# Minibinder design against a malvid DUF223 domain-containing protein

The target was a DUF223 domain-containing protein from malvids.

Target sequence: MSPEESDKLLESMFGREDWEFERIICNADLDQKGDIIVLVDEVKKYIAPGLKKKEVQDLENGKPIDILLFDEDFKAFYKLKLNFSRPYFLLCDTTLFYDNKKLTVGRRLGFRYEPCFAMLVVKSLN

Starting minibinder: MLRELLKLLRKAFEIFFERARKQLDNSSDPEDKEQVIEVIDILLETMEKEVKKLEKKIKKAEKKER

A model of the two together, with the target as the first chain:
Amino acid sequence: MSPEESDKLLESMFGREDWEFERIICNADLDQKGDIIVLVDEVKKYIAPGLKKKEVQDLENGKPIDILLFDEDFKAFYKLKLNFSRPYFLLCDTTLFYDNKKLTVGRRLGFRYEPCFAMLVVKSLN
Amino acid sequence: MLRELLKLLRKAFEIFFERARKQLDNSSDPEDKEQVIEVIDILLETMEKEVKKLEKKIKKAEKKER
Repeated sequence: MSPEESDKLLESMFGREDWEFERIICNADLDQKGDIIVLVDEVKKYIAPGLKKKEVQDLENGKPIDILLFDEDFKAFYKLKLNFSRPYFLLCDTTLFYDNKKLTVGRRLGFRYEPCFAMLVVKSLN
Repeated sequence: MLRELLKLLRKAFEIFFERARKQLDNSSDPEDKEQVIEVIDILLETMEKEVKKLEKKIKKAEKKER
């Protein structure tokens, strides 16, 4: 299967252009190994329903969980951590993602969670 | 229906494994390679779990229709 054929199959299988939540990159995100903030309501609505019981318990007990990130633009995978850091959740271990994506201030990132693959999908919206 | 969904799920995981393998091959830094290996391990675990769940649903549906 060619790369173009597999890209089209992936796009047809997800079939969604609805992004569940967004982040706009600011200077603080780029100056540090920036964690990505995810709101409690966003985790509860979009991510937690697809997590294993143990993963939910770990998050409630303050233990980070592994979560995959798939960059739809570059077709690249990352292993992040999701952790509760009152009053937000944070996606951690993001350095390689930031380095490879070459993000700039003002870039809009769209996220959606795919429970059947246990992964977040991210795409630049601008 | 459910069997077609299982076929699509397996194909999707095959595509993800092929992409992850290419990412591994293209990584020159040992830390990047280690991360991609961990991604592959998680993808394998996820596929096994989700395929088993769907196979159980198919088996139940076929038994109910007999």

All structures here were computed rather than measured, so every effect on binding is a prediction.

## Round 1: L8W/R19Y/T46W

In the starting binder, Leu8 grazed target Met13, and Thr46 lay against target Phe117 and Ala118. Binder Arg19 hydrogen-bonded to the target's Ser6, paired with its Asp7 and touched its Lys75. L8W/R19Y/T46W was predicted to destabilize the complex severely. No reliable pose emerged. Three large rings may have overcrowded the interface, but no single substitution could be blamed.

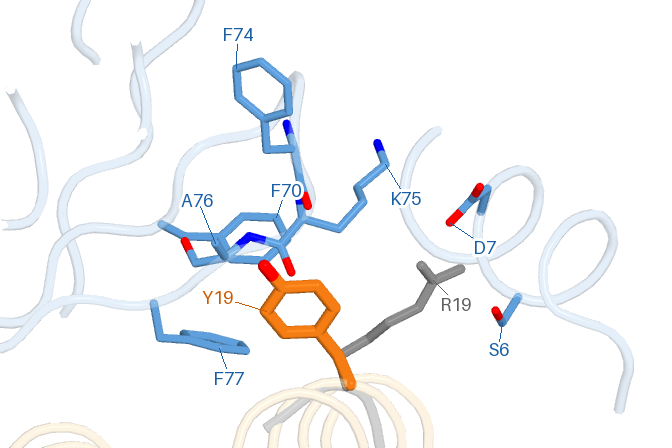
R19Y overlaid on the starting pose near target Ser6, Asp7 and Lys75, with the old side chain gray, the new one orange and target residues blue. These views use one predicted model apiece and draw its polar contacts as dashes; a bond that most other predictions lack is treated as absent in the text.

## Round 2: E38Y

Binder Glu38 rested against target Lys79 and formed a salt bridge with it. The model predicted that E38Y would destabilize the complex. Tyrosine still touched Lys79 and hydrogen-bonded to target Asp66, but the charge pair was gone, and binder Val39 lost target Tyr78 and Lys79. The new hydrogen bond apparently could not repay those losses.

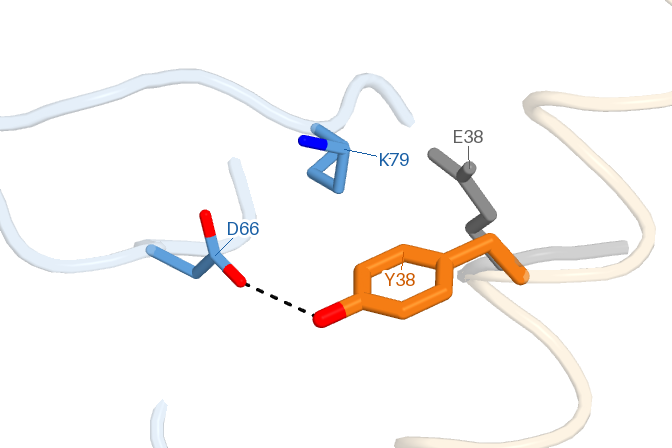
E38Y with target Asp66 and Lys79.

## Round 3: R19D

R19D reversed the charge of the binder arginine that contacted target Ser6, Asp7 and Lys75. It was predicted to stabilize the complex, and this variant became the incumbent.

Asp19 kept only the Lys75 contact. Binder Ile15 let go of the target's Met1, Ser6 and Leu9, while binder Leu5 picked up that Met1 and Leu9, and binder Gln35 reached target Tyr78. A short acid may suit the neighborhood of the positive Lys75, although no salt bridge was modeled there.

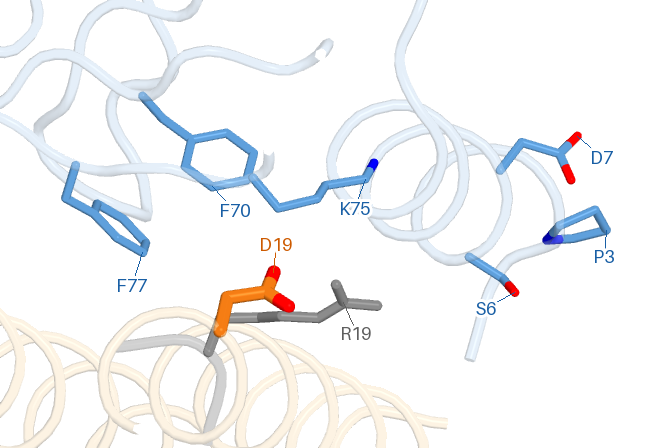
R19D with target Ser6, Asp7 and Lys75.

## Round 4: F13Y/V39T/L43F

Binder Phe13 touched target Phe117. Binder Val39 and Leu43 both covered target Leu68 and Phe77, with Val39 also reaching Tyr78. A large destabilization was predicted for F13Y/V39T/L43F. Tyr13 added a hydrogen bond to the target's Cys116 backbone, but Thr39 lost Tyr78, and Phe43 traded Phe77 for Met119. A hydroxyl and a bulky ring may have disturbed this closely fitted nonpolar patch, though their effects were not separated.

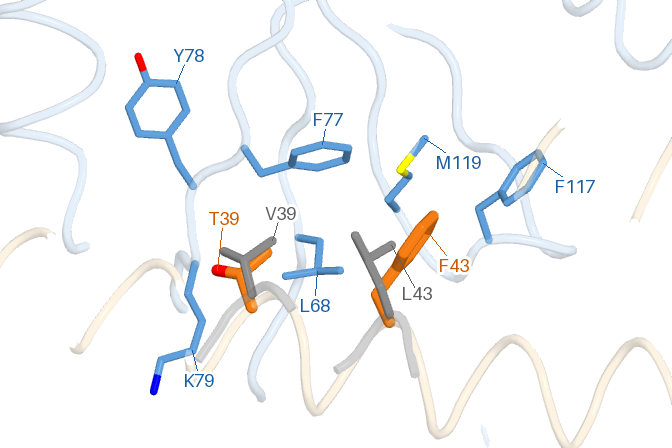
V39T and L43F with target Leu68, Phe77, Tyr78 and Met119.

## Round 5: F16L

Binder Phe16 sat among the target's Phe70, Phe77, Phe117 and Met119. With F16L, predicted stability was essentially unchanged, and the incumbent stayed. Leucine exchanged Phe70 for target Phe14 and kept the other three partners, suggesting that this pocket needed hydrophobic bulk more than an aromatic ring.

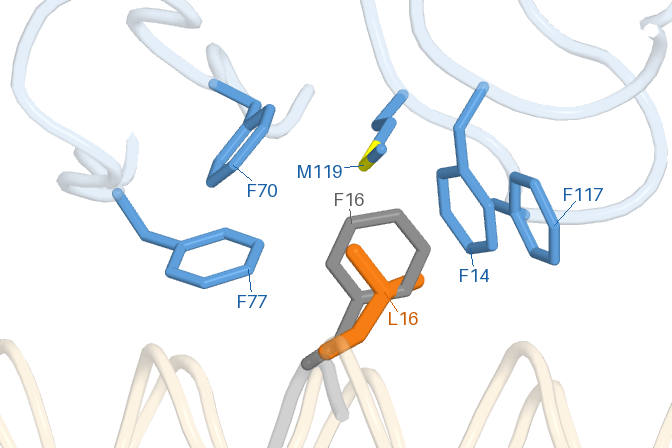
F16L with target Phe14, Phe70, Phe77, Phe117 and Met119.

## Round 6: L5K/F16M/D32F

Binder Leu5 lay along the target's Met1, Ser6 and Leu9, binder Phe16 filled the phenylalanine-rich pocket, and binder Asp32 brushed target Leu96. Together, L5K/F16M/D32F were predicted to destabilize the complex. Met16 found the same partners as the tolerated leucine, and Phe32 met target Tyr78 and Leu96, but Lys5 made no lasting contact. Losing the nonpolar contact at position 5 was a plausible, unproven cause.

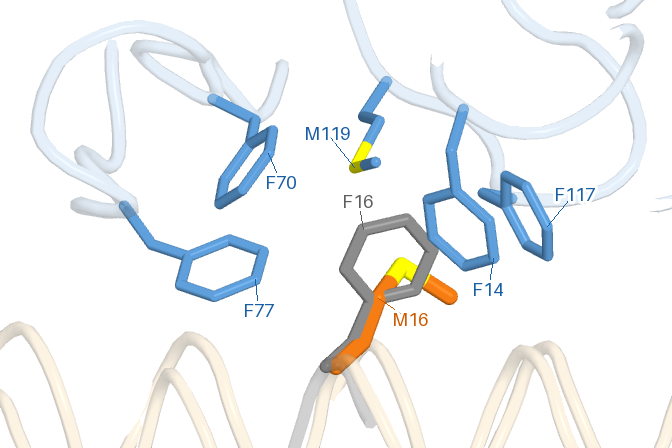
F16M with target Phe14, Phe70, Phe77, Phe117 and Met119.

## Round 7: A20L

A20L enlarged a binder alanine that touched target Phe77. The substitution was predicted neither to stabilize nor to destabilize the complex, and was not kept. Leucine found no new partner. Binder Val39 gained target Lys79, while binder Leu43 lost target Leu68 and Phe77, and the salt bridge from binder Glu45 to target Lys52 disappeared. The extra bulk seemed only to redistribute contacts.

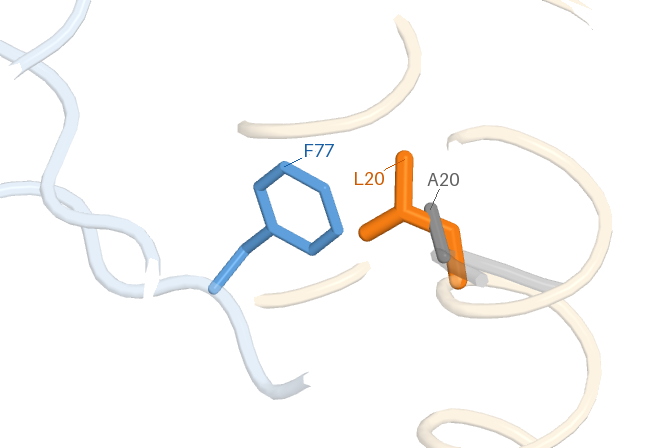
A20L with target Phe77.

## Round 8: F16Y

F16Y added a hydroxyl to the binder ring lying against target Phe70, Phe77, Phe117 and Met119. Predicted stability stayed level with the incumbent's, so phenylalanine remained. Tyr16 kept all four partners and hydrogen-bonded to target Glu114. That bond may only have offset the cost of taking the hydroxyl out of water.

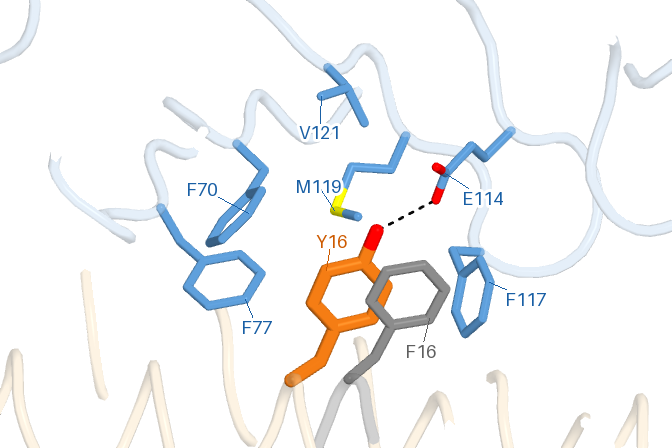
F16Y with target Phe70, Phe77, Glu114, Phe117 and Met119.

## Round 9: F16Y/D32R/L43F

Alongside the binder's pocket residue Phe16, this round changed Asp32, at the fringe of target Leu96, and Leu43, on target Leu68 and Phe77. F16Y/D32R/L43F was predicted to destabilize the complex. Tyr16 again bonded to target Glu114, Arg32 bonded to the target's Phe77 backbone, and Phe43 added target Phe117 and Met119. However, binder Gln35 lost its hydrogen bond to the target's Lys79 backbone. Since F16Y alone was neutral, suspicion fell on the other two substitutions.

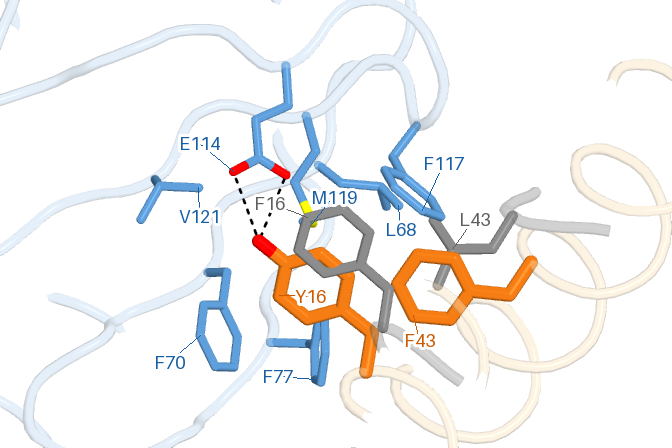
F16Y and L43F with target Leu68, Phe70, Phe77, Glu114, Phe117 and Met119.

## Round 10: L2A/E4D/E38D

Binder Leu2 hardly reached target Met1, binder Glu4 had no regular partner, and binder Glu38 paired with target Lys79. L2A/E4D/E38D left the modeled complex about as stable as before and was not adopted. Ala2 and Asp4 stayed off the target, while Asp38 preserved the salt bridge. Charge probably mattered more than length at position 38.

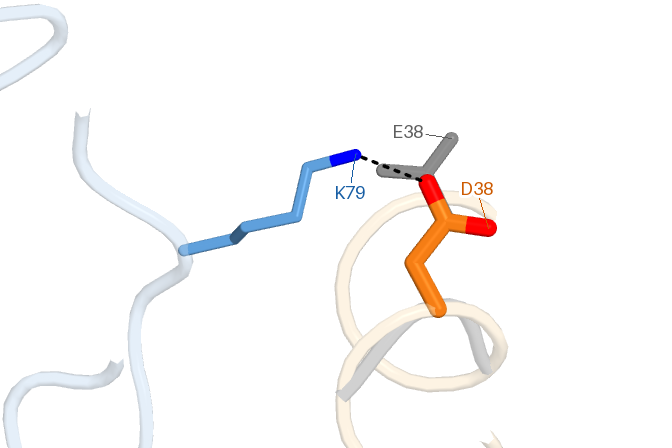
E38D with target Lys79.

## Round 11: E4R/F16Y/E45M

In the incumbent, Glu4 was unengaged, Phe16 occupied its pocket, and Glu45 formed a salt bridge with target Lys52. No appreciable change in stability was predicted for E4R/F16Y/E45M, so the incumbent stood. Tyr16 repeated its bond to target Glu114, and neither Arg4 nor Met45 held a contact. The Lys52 bridge looked dispensable, unless the other substitutions masked its loss.

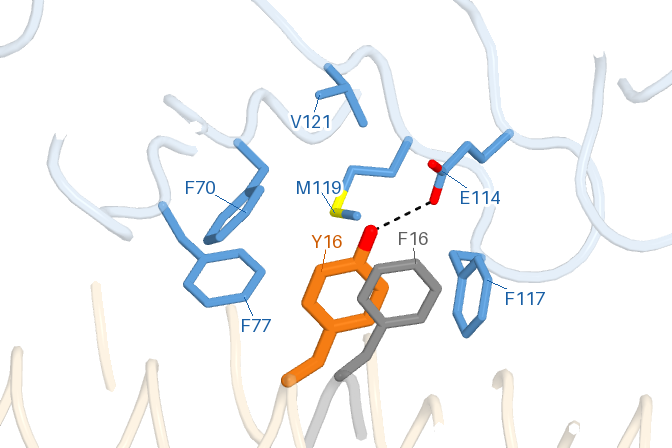
F16Y with target Phe70, Phe77, Glu114, Phe117 and Met119.

## Round 12: E45M

E45M alone replaced the binder's partner for target Lys52. Its predicted effect on the complex was again neutral, and it was not carried forward. Methionine made no persistent contact, and nothing else shifted. The salt bridge likely contributed little, as is common for charge pairs exposed to water.

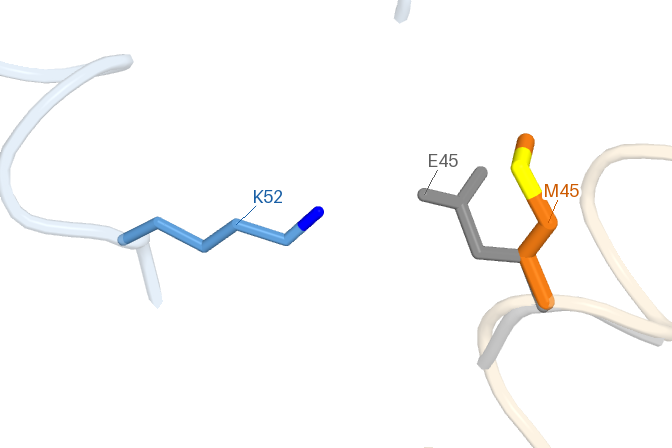
E45M with target Lys52.

## Round 13: L5Q/L9V/Q23D

Binder Leu5 and Leu9 both touched the target's own Leu9, with Leu5 also meeting its Met1 and Ser6. Binder Gln23 lay on target Ala76 and Phe77 and hydrogen-bonded to the Phe77 backbone. L5Q/L9V/Q23D was predicted to destabilize the complex sharply. The variant could not be placed with confidence. Aspartate is shorter than glutamine and cannot donate a side-chain hydrogen bond, but reduced nonpolar contact at positions 5 and 9 could also have been responsible.

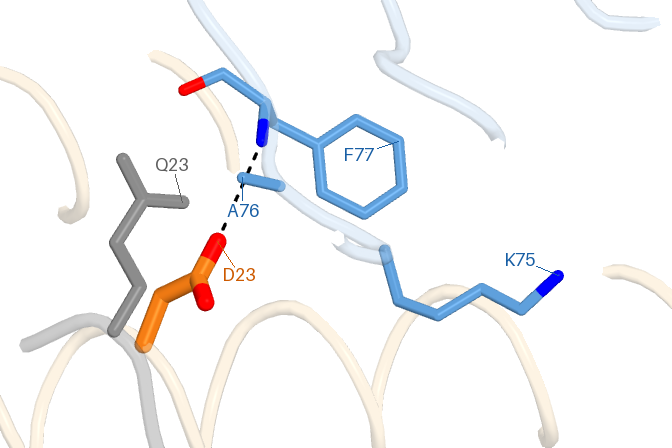
Q23D with target Lys75, Ala76 and Phe77.

## Round 14: F16Y/E38Q/E50D

Binder Phe16 held the hydrophobic pocket, binder Glu38 paired with target Lys79, and binder Glu50 touched target Cys116. For F16Y/E38Q/E50D, the prediction was a much less stable complex. There was no trustworthy pose to inspect. Because F16Y had been tolerated, the likelier causes were neutralizing position 38, consistent with round 2, or shortening position 50.

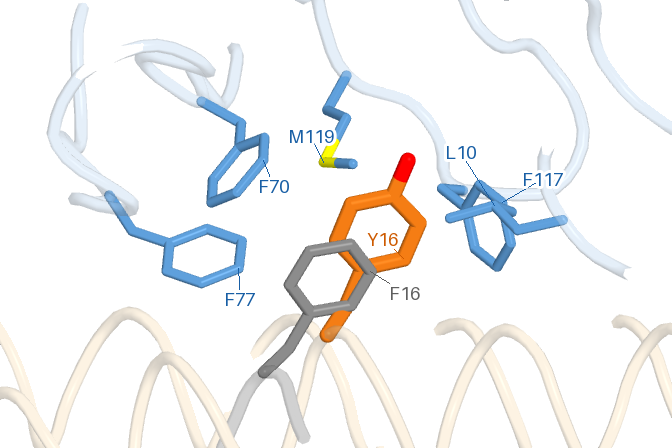
F16Y with target Leu10, Phe70, Phe77, Phe117 and Met119.

## Round 15: T46F

Binder Thr46 rested on target Phe117. T46F was predicted to destabilize the complex. The ring added target Cys116 and Ala118, but binder Glu50 lost Cys116 and binder Glu45 lost target Lys52. A large side chain may have wedged this part of the helix away from the target, which would also fit the tryptophan in round 1.

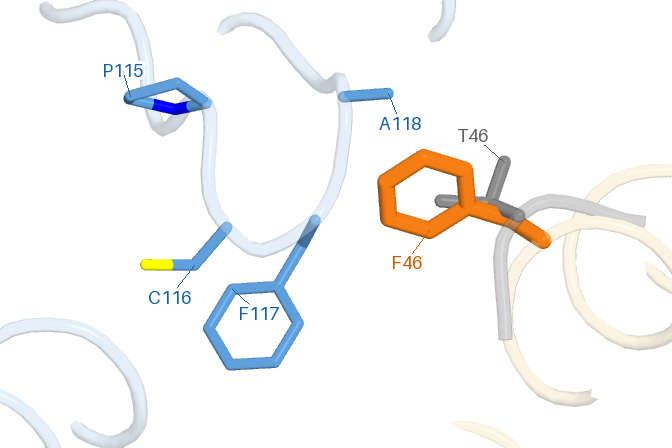
T46F with target Pro115, Cys116, Phe117 and Ala118.

## Round 16: M1V/E38D/V39K

Binder Met1 had no steady partner, binder Glu38 paired with target Lys79, and binder Val39 nestled against target Leu68, Phe77 and Tyr78. Modeling predicted that M1V/E38D/V39K would greatly destabilize the complex. No dependable binding pose remained. With E38D tolerated earlier and position 1 off the interface, V39K was the leading suspect, since it put a positive charge into a nonpolar patch beside target Lys79.

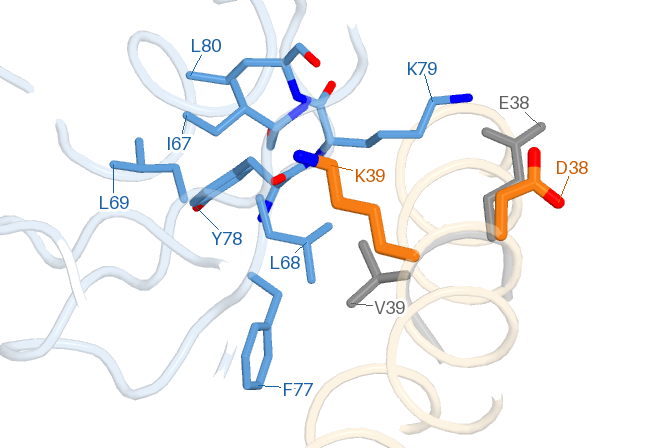
V39K and E38D overlaid on the incumbent's pose near target Leu68, Phe77, Tyr78 and Lys79.

## Round 17: M1S/Q35N/E50Q

Binder Met1 was free of the target, binder Gln35 touched target Tyr78 and bonded to the Lys79 backbone, and binder Glu50 lay against target Cys116. M1S/Q35N/E50Q was predicted to stabilize the complex and became the incumbent.

Ser1 remained unengaged. Asn35 hydrogen-bonded to the target backbone at both Phe77 and Lys79 and touched Leu96, while Gln50 added a bond to the Cys116 backbone. Binder Val39 also regained target Lys79. The added backbone bonds plausibly explained the gain, although no substitution was tested alone.

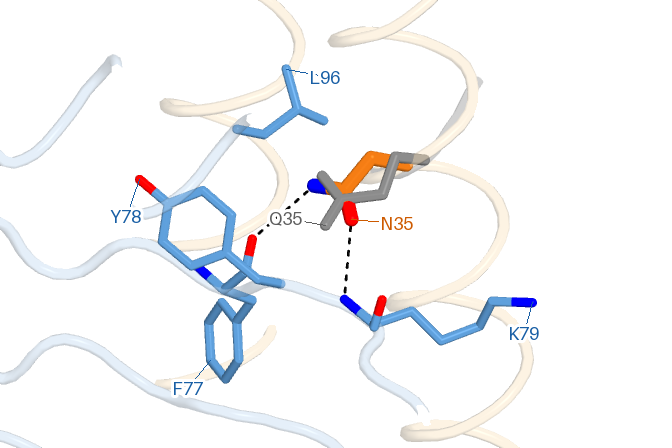
Q35N with target Phe77, Tyr78, Lys79 and Leu96.

## The final design and what the target favors

The best design carried M1S/R19D/Q35N/E50Q. It had a confidently modeled interface and was predicted to form a more stable complex than the starting binder.

Final sequence: SLRELLKLLRKAFEIFFEDARKQLDNSSDPEDKENVIEVIDILLETMEKQVKKLEKKIKKAEKKER

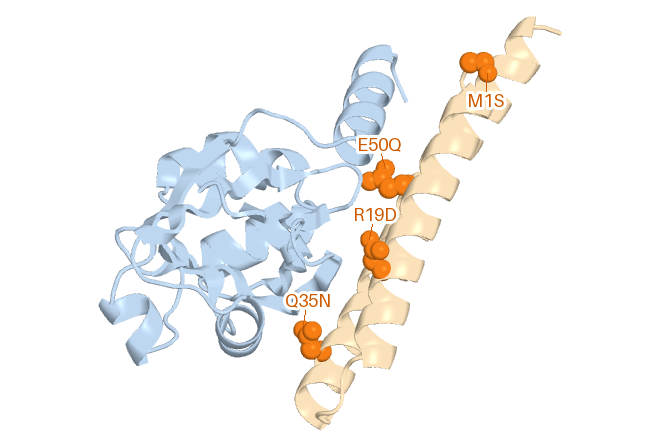
The final complex, with the target pale blue, the binder pale orange and side chains that differ from the start as orange spheres.

The predictions favored a hydrophobic core built around target Leu68, Phe70, Phe77, Phe117 and Met119. Binder position 16 accepted phenylalanine, leucine or tyrosine about equally. Val39, Leu43 and Thr46 did best as they were, with Phe13, Ala20 and Ile42 completing the surface and Leu5 and Leu9 covering the target's N-terminal helix.

Around that core, the predictions favored amides that bond to the target backbone, namely binder Gln23, Asn35 and Gln50, though their individual contributions were unresolved. They also favored aspartate at 19, beside target Lys75, and either acid at 38, paired with target Lys79. Binder positions 2, 4 and 45 appeared permissive.

The clearest changes to avoid were aromatic residues at 38 and 46. On weaker evidence from combined substitutions, the predictions also disfavored polar or charged residues at 5 and 39, large residues at 32, and phenylalanine at 43.